The binder covers a mostly helical surface of the heme-binding protein from Cloacibacillus porcorum, where exposed hydrophobic side chains lie among charged ones, with strands and a loop at one edge. Both the structures and the binding effects described here are predictions, and they may be mistaken.

Target: MAINLEKALQIMTRARLASEKMGVLMSFAIFNDKQDLILFMRMDGSSGESVRLAQLKALTCLKLCENTDNLAYLVNKENGVLRGIRYDNAISLIGGGKLICDNGTIIGAIGVSGGSETQDIEVAAAALVS

Starting binder: MSDKEDYEQLIKIWKELVKIIRALLKDPEGREKIKKELRKLIEDYPDYFNKDFAEDFIEFLKFRFGDELDDEFYKFIEELFDEFIK

In silico complex, binder last:
Amino acid sequence: MAINLEKALQIMTRARLASEKMGVLMSFAIFNDKQDLILFMRMDGSSGESVRLAQLKALTCLKLCENTDNLAYLVNKENGVLRGIRYDNAISLIGGGKLICDNGTIIGAIGVSGGSETQDIEVAAAALVS
Amino acid sequence: MSDKEDYEQLIKIWKELVKIIRALLKDPEGREKIKKELRKLIEDYPDYFNKDFAEDFIEFLKFRFGDELDDEFYKFIEELFDEFIK
Repeated sequence: MAINLEKALQIMTRARLASEKMGVLMSFAIFNDKQDLILFMRMDGSSGESVRLAQLKALTCLKLCENTDNLAYLVNKENGVLRGIRYDNAISLIGGGKLICDNGTIIGAIGVSGGSETQDIEVAAAALVS
Repeated sequence: MSDKEDYEQLIKIWKELVKIIRALLKDPEGREKIKKELRKLIEDYPDYFNKDFAEDFIEFLKFRFGDELDDEFYKFIEELFDEFIK
């Protein structure tokens, strides 16, 4: 089952509120499990780089079925079989990408960018608390 | 086969393995069906399932899922890879 617009709007509302409470200007992207963009939101004044990175973070989660901060393990392992990921321009290993799951099933992903890596992770996590 | 094509195939295989594992976490009663799916994937792509791949994948499962997967499942995965890796 794919994420729908109604659920994406709820997630985005929580993401924006968490970012505002933190005092950081961010961009947010939600893709469904088929890697289609469902919703994109840019806070006024967030960097142009945050627009690109929010989308890359969400897509990375879907390509590798894992949150972006958890994927750094695969890249940093010496002689790891997936070490080539760090050279892929279509992948972002910066924290702030999180899978959106419904009862264990991946239905989409959110990408958050514009703050520190820790801030992006925290906002993405807050967005997914129901 | 180019390095890019090998990389893209490896990513696809890794993604499919993770999807199979997540299905197990969702429905433990489907464990035998999932074992069959894992065997088929390994049999379909034997050139990618060497000892280095198996070690990295099992280490990743322990890092990512830890105790969400029980010891019996980790033993099954290890034995499965040992069966097919030469």

Binder helix 1 runs from target D88, over the hydrophobic I85, L82 and L64, to target C65 and I106. Helix 3 lies alongside, against target E66, Y73, L74, K77 and V81. All mutations are in the binder, and each variant is compared with its parent, the best design up to that point.

## Variant 1

Y7W with W14V is disfavored by the calculation. In the parent, Y7 rests on target G84 and I85 and hydrogen-bonds to D88, while W14 covers target L74, V81 and L82. The variant has no reliable docking. Valine probably leaves much of that hydrophobic patch uncovered, though the bulkier W7 may contribute.

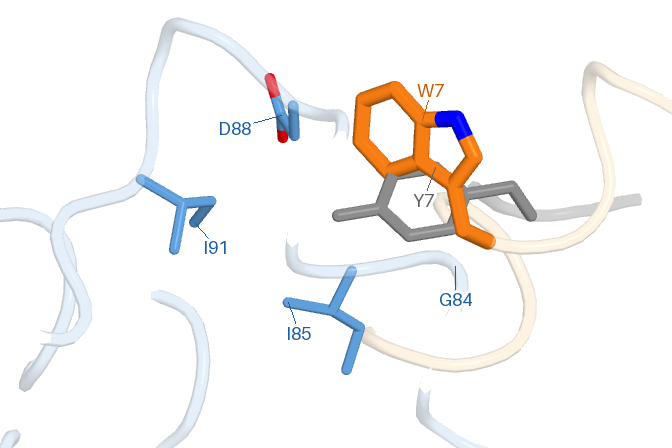
Y7W near target G84, I85 and D88, with the old side chain gray, the new one orange and target residues blue. Throughout, dashed lines are the polar contacts of just the one model drawn; the description keeps to bonds found in a majority of the models.

## Variant 2

The calculation favors F53L with F60Y, both in helix 3. Position 53 only grazes target V81 either way. Y60 keeps the ring contact with target L74 and adds a hydrogen bond to E66. A hydroxyl plausibly suits this border between hydrophobic and acidic surface, although the mutations are not separated. Both carry forward.

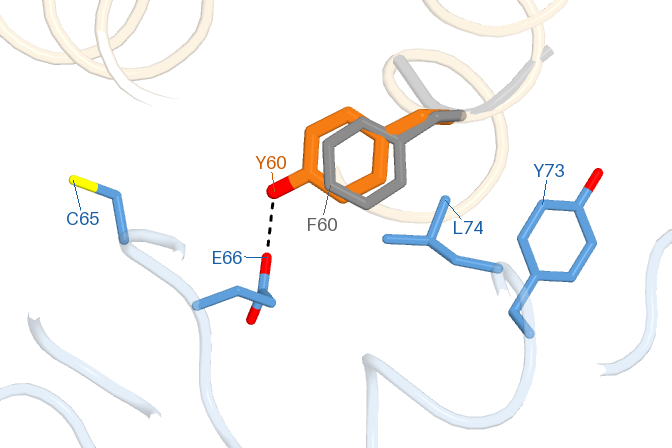
F60Y among target E66, Y73 and L74.

## Variant 3

V18M, on its own, is favored. Both side chains lie against target C65, but the longer, flexible methionine may fit it better. Nearby, K15 moves from target C65 to K63, Y60 reaches target Y73 and R64 reaches target N70, while W14 loses target V81 and F63 loses target N70. The gain may owe something to this resettling. M18 joins the parent.

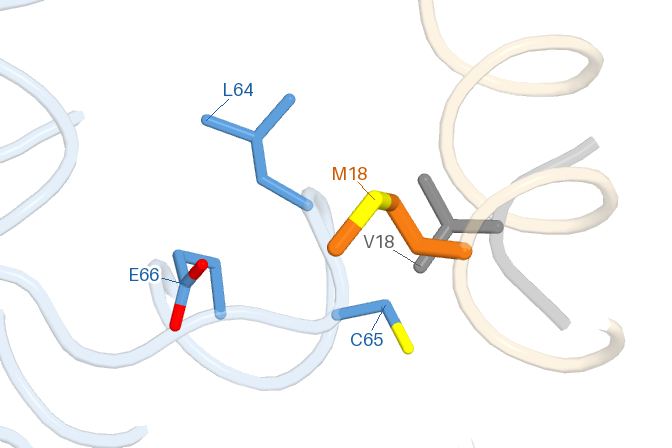
V18M beside target L64, C65 and E66.

## Variant 4

Pairing I11K with R64Y is disfavored. K11 forms a salt bridge with target D88 but gives up the isoleucine's contact with I85, and binder E8 now sits near that same acid. Y64 hydrogen-bonds to the target backbone at N70, A72 and Y73 but abandons the E66 salt bridge. The new polar contacts apparently do not repay these losses.

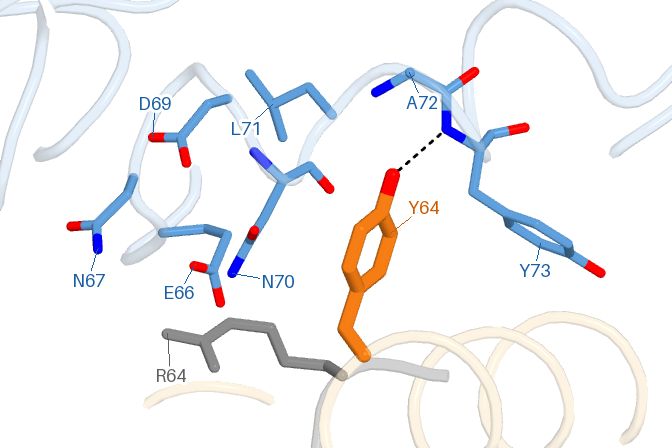
R64Y with target E66, N70, A72 and Y73.

## Variant 5

The single mutation W14F is strongly disfavored. Phenylalanine keeps target L74 and L82 and even adds L64 and L71, so its own contacts do not explain the result. Elsewhere, M18 comes off target C65 and K15 loses a hydrogen bond to the target L62 backbone. Perhaps the larger indole holds helix 1 where its neighbors fit best.

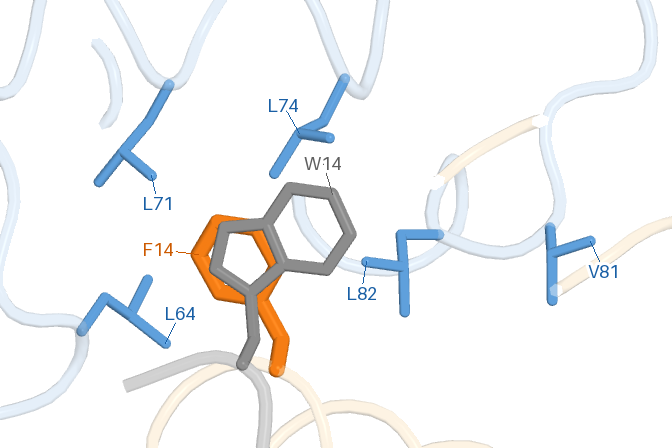
W14F among target L64, L71, L74 and L82.

## Variant 6

M18Y together with D56R is heavily disfavored, and the complex cannot be placed with confidence. The parent's D56 forms a salt bridge with target K77 and a hydrogen bond to the V81 backbone. Arginine would face that lysine with a like charge, and a rigid tyrosine might crowd target C65. Either could be responsible.

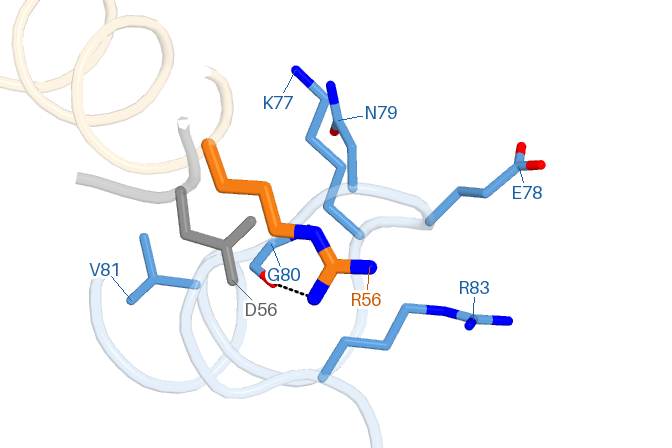
D56R near target K77, G80 and V81.

## Variant 7

The calculation strongly disfavors L10I, W14E and D56L in combination. No dependable pose emerges. L10 only brushes target V81 and L82, so the other mutations are likelier causes: E14 would put a charge against target L74 and L82, and L56 cannot pair with target K77.

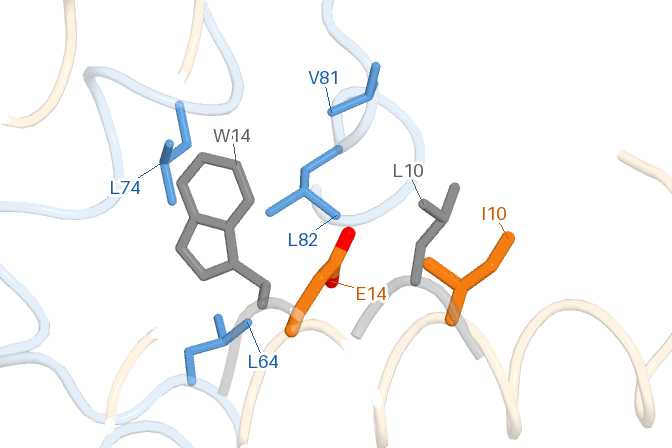
W14E and L10I, laid onto the parent's pose, with target L64, L74, V81 and L82.

## Variant 8

L10K with R22K is disfavored. Position 10 stays marginal, and K22 preserves the arginine's hydrogen bond to the target C65 backbone and its salt bridge with E66. The clearer change is at Y60, which trades target E66 and L74 for a backbone hydrogen bond to target N70. That indirect shift may be the cost.

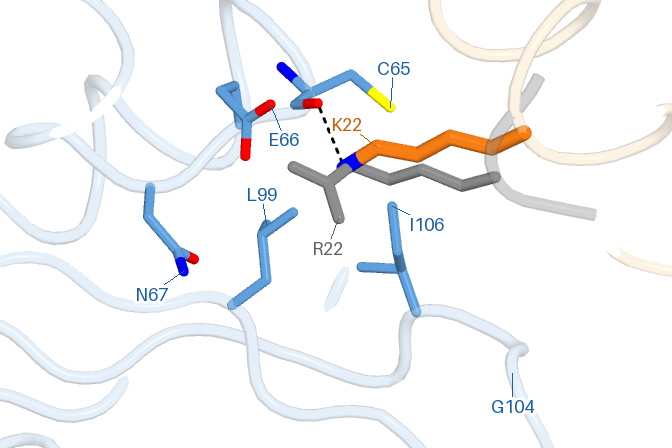
R22K beside target C65, E66 and I106.

## Variant 9

Combining L10E and R64H is strongly disfavored, leaving no trustworthy model of the complex. Histidine is shorter than arginine and mostly neutral, so it would probably lose the salt bridge with target E66. E10 would meanwhile bring an acid close to the hydrophobic target V81 and L82.

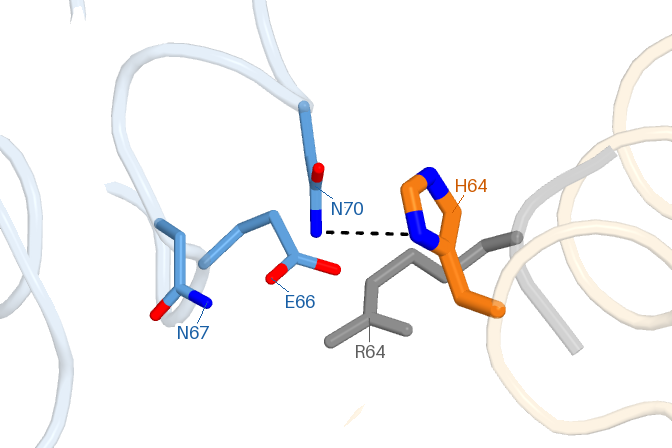
R64H near target E66, N67 and N70.

## Variant 10

Y7H with Y60L is sharply disfavored by the calculation. The docking becomes uncertain. Each parent tyrosine combines ring packing with a hydrogen bond to a target acid, Y7 to D88 and Y60 to E66. Leucine has neither ring nor hydroxyl, and histidine offers less hydrophobic surface, so both sites may suffer.

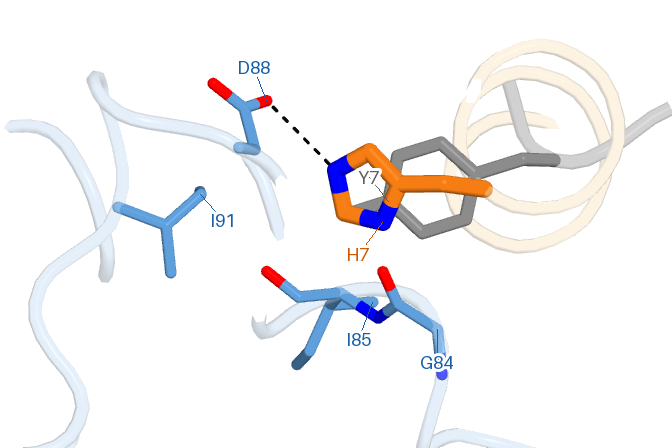
Y7H near target G84, I85 and D88.

## Variant 11

The set S2Q, A23R and K26G is favored. Where S2 had no lasting contact, Q2 hydrogen-bonds to the target backbone at V81 and G84 and leans on R83. At the far end of helix 1, R23 just reaches target G104 and T105, while G26 largely gives up the lysine's contact with target N103 and G104. I11 also gains target K63 and L82. Q2 is the most visible addition, but credit cannot be assigned, and all three are kept.

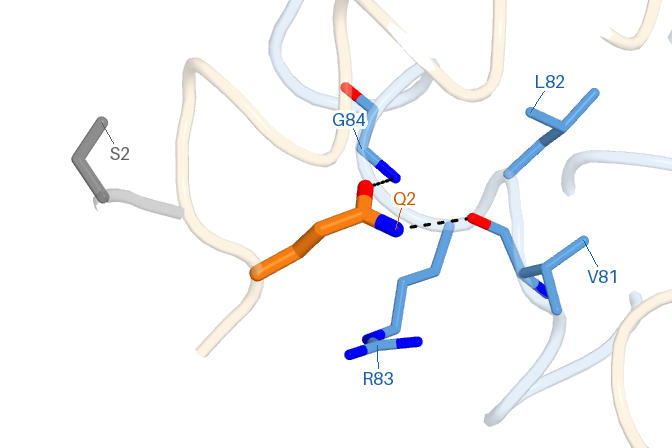
S2Q with target V81, R83 and G84, the old binder laid onto the new pose.

## Variant 12

Y7V, K15R and L53I together are strongly disfavored. V7 still touches target G84 and I85 but no longer reaches D88. R15 settles against target K63 and C65, and I53 retains target V81. Along helix 1, I11 loses target K63 and L82, and R22 loses target L99. A small, β-branched valine may seat the helix poorly, though the arginine beside a target lysine is also suspect.

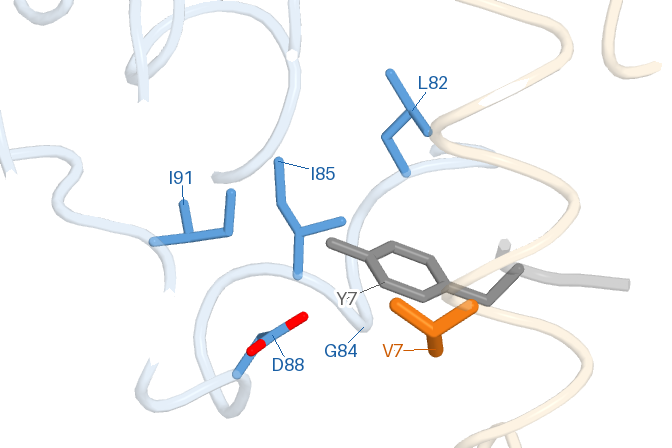
Y7V near target G84, I85 and D88.

## Variant 13

The calculation heavily disfavors M18L with E59F. Leucine still meets target C65. F59 lies against target Y73, but the glutamate's salt bridge with K77 is gone, and several helix 1 contacts slip. Aromatic packing seems a poor exchange for that charge pair, although leucine's branched shape could also matter.

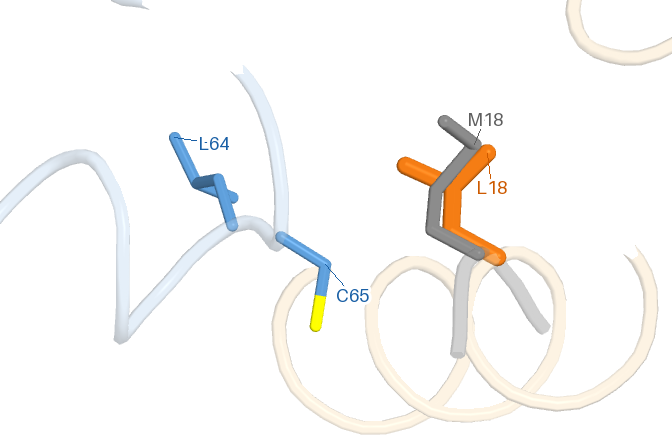
M18L beside target L64 and C65.

## Variant 14

L10H with E59D is also strongly disfavored. H10 only skims target V81, which leucine rested against, and D59 retains the salt bridge with target K77. Q2 loses its hydrogen bond to target G84, and I11 loses target I85. The shorter acid might pull the binder out of position, but the contacts leave so large a penalty unexplained.

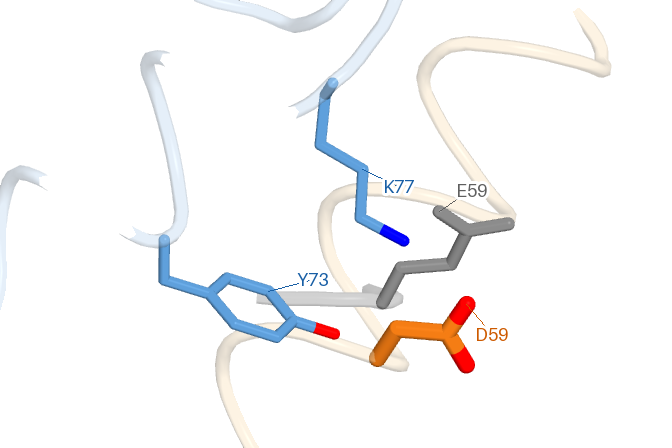
E59D with target Y73 and K77.

## Variant 15

R22S paired with Y60H is disfavored. Serine finds the target G104 backbone but surrenders the arginine's contacts with target C65, E66, L99 and I106. H60 keeps target L74 and the hydrogen bond to E66, yet loses Y73. Both smaller side chains cover less of the target, which probably accounts for the decline.

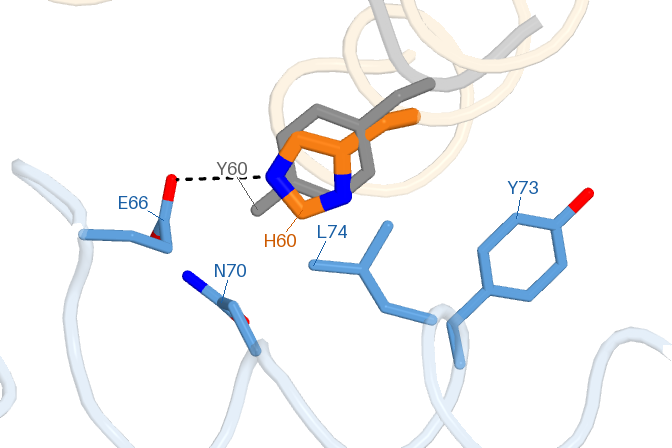
Y60H among target E66, Y73 and L74.

## Variant 16

R22H with F63W is favored by the calculation. H22 keeps the hydrogen bond to the target C65 backbone and the packing on L99 and I106, without the E66 salt bridge. That bridge is evidently dispensable here, perhaps because R64 still pairs with the same acid. W63 extends the phenylalanine's contact with target Y73 to N70. The broader ring may supply the gain, though it is not tested alone. Both mutations enter the parent.

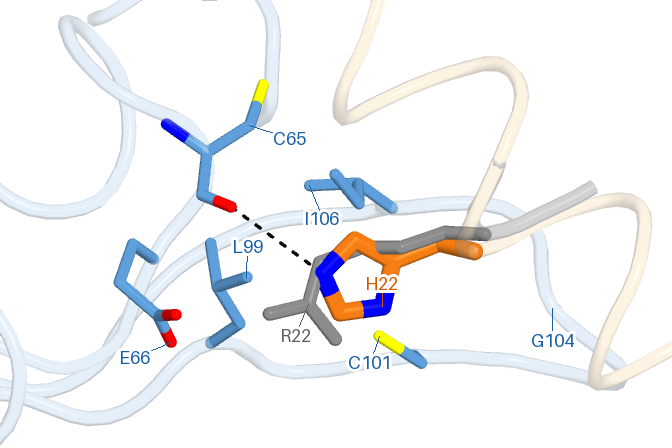
R22H near target C65, E66, L99 and I106.

## Variant 17

The combination of Y7L, D52Q and Y60H is disfavored. L7 exchanges target D88 for L82 while keeping G84 and I85, and Q52 comes to rest on target V81. H60 again loses target Y73. That recurring loss suggests that histidine is too small for position 60, even with its hydrogen bond intact.

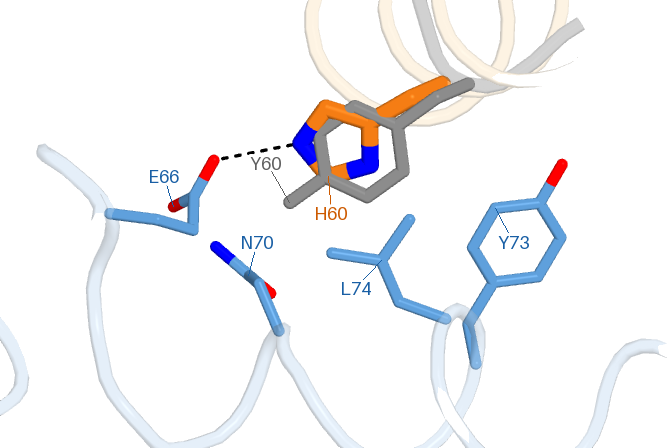
Y60H with target E66, N70, Y73 and L74.

## Variant 18

The calculation is essentially indifferent to Y7L, E8D and L10H together, so the parent stays. L7 lies on target L82 and G84, losing I85 and D88. Position 8 has no stable contact either way, and H10 settles on target V81. The hydrogen bond to target D88 thus appears replaceable. Since Y7L and L10H are tolerated here, their earlier partners, particularly Y60H and E59D, look the likelier liabilities.

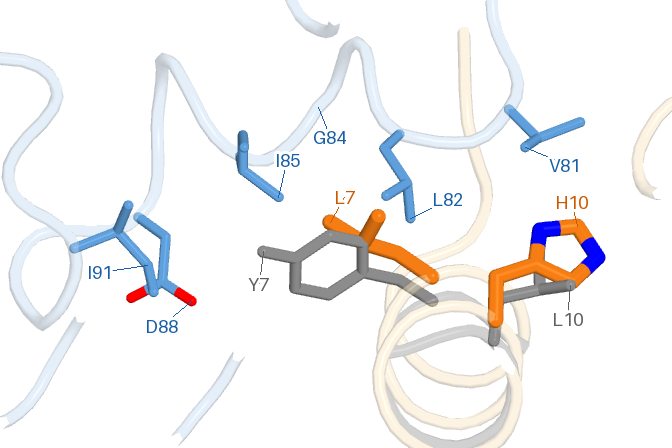
Y7L and L10H near target V81, L82, G84 and D88.

## The resulting design

The best design is variant 16, which carries S2Q, V18M, R22H, A23R, K26G, F53L, F60Y and F63W. The calculation strongly favors it over the start and models its interface with confidence.

Final binder: MQDKEDYEQLIKIWKELMKIIHRLLGDPEGREKIKKELRKLIEDYPDYFNKDLAEDFIEYLKWRFGDELDDEFYKFIEELFDEFIK

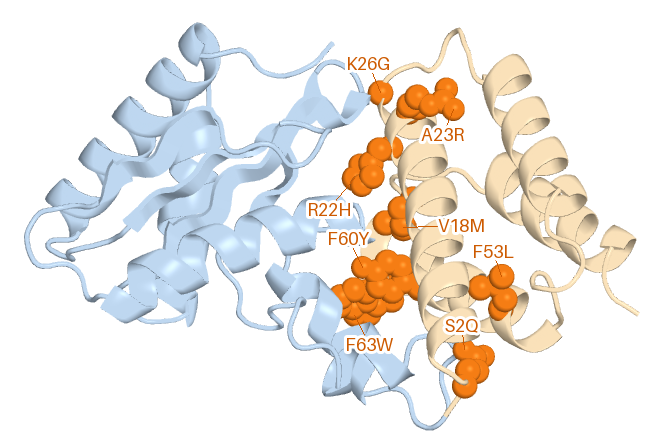
The final complex, with the target pale blue, the binder pale orange and side chains that differ from the start as orange spheres.

On helix 1, the predictions favor tryptophan at 14 over target L74 and L82, and methionine at 18 against target C65. These two preferences are the only ones tested singly. The predictions also point to a hydrophobic residue at 11 for target L64 and I85, tyrosine or possibly leucine at 7, and a side chain at 22 that hydrogen-bonds to the target C65 backbone while covering L99 and I106.

On helix 3, they favor the acids D56 and E59 facing target K77, and arginine at 64 facing target E66. Tyrosine at 60 spans target E66, Y73 and L74, and tryptophan at 63 covers target N70 and Y73.

The changes to avoid, judging by these predictions and mostly from combined mutations, are shrinking the aromatics at 14 and 60, placing charges against the hydrophobic patch, removing or shortening the acids at target K77, and giving up the arginine at 64.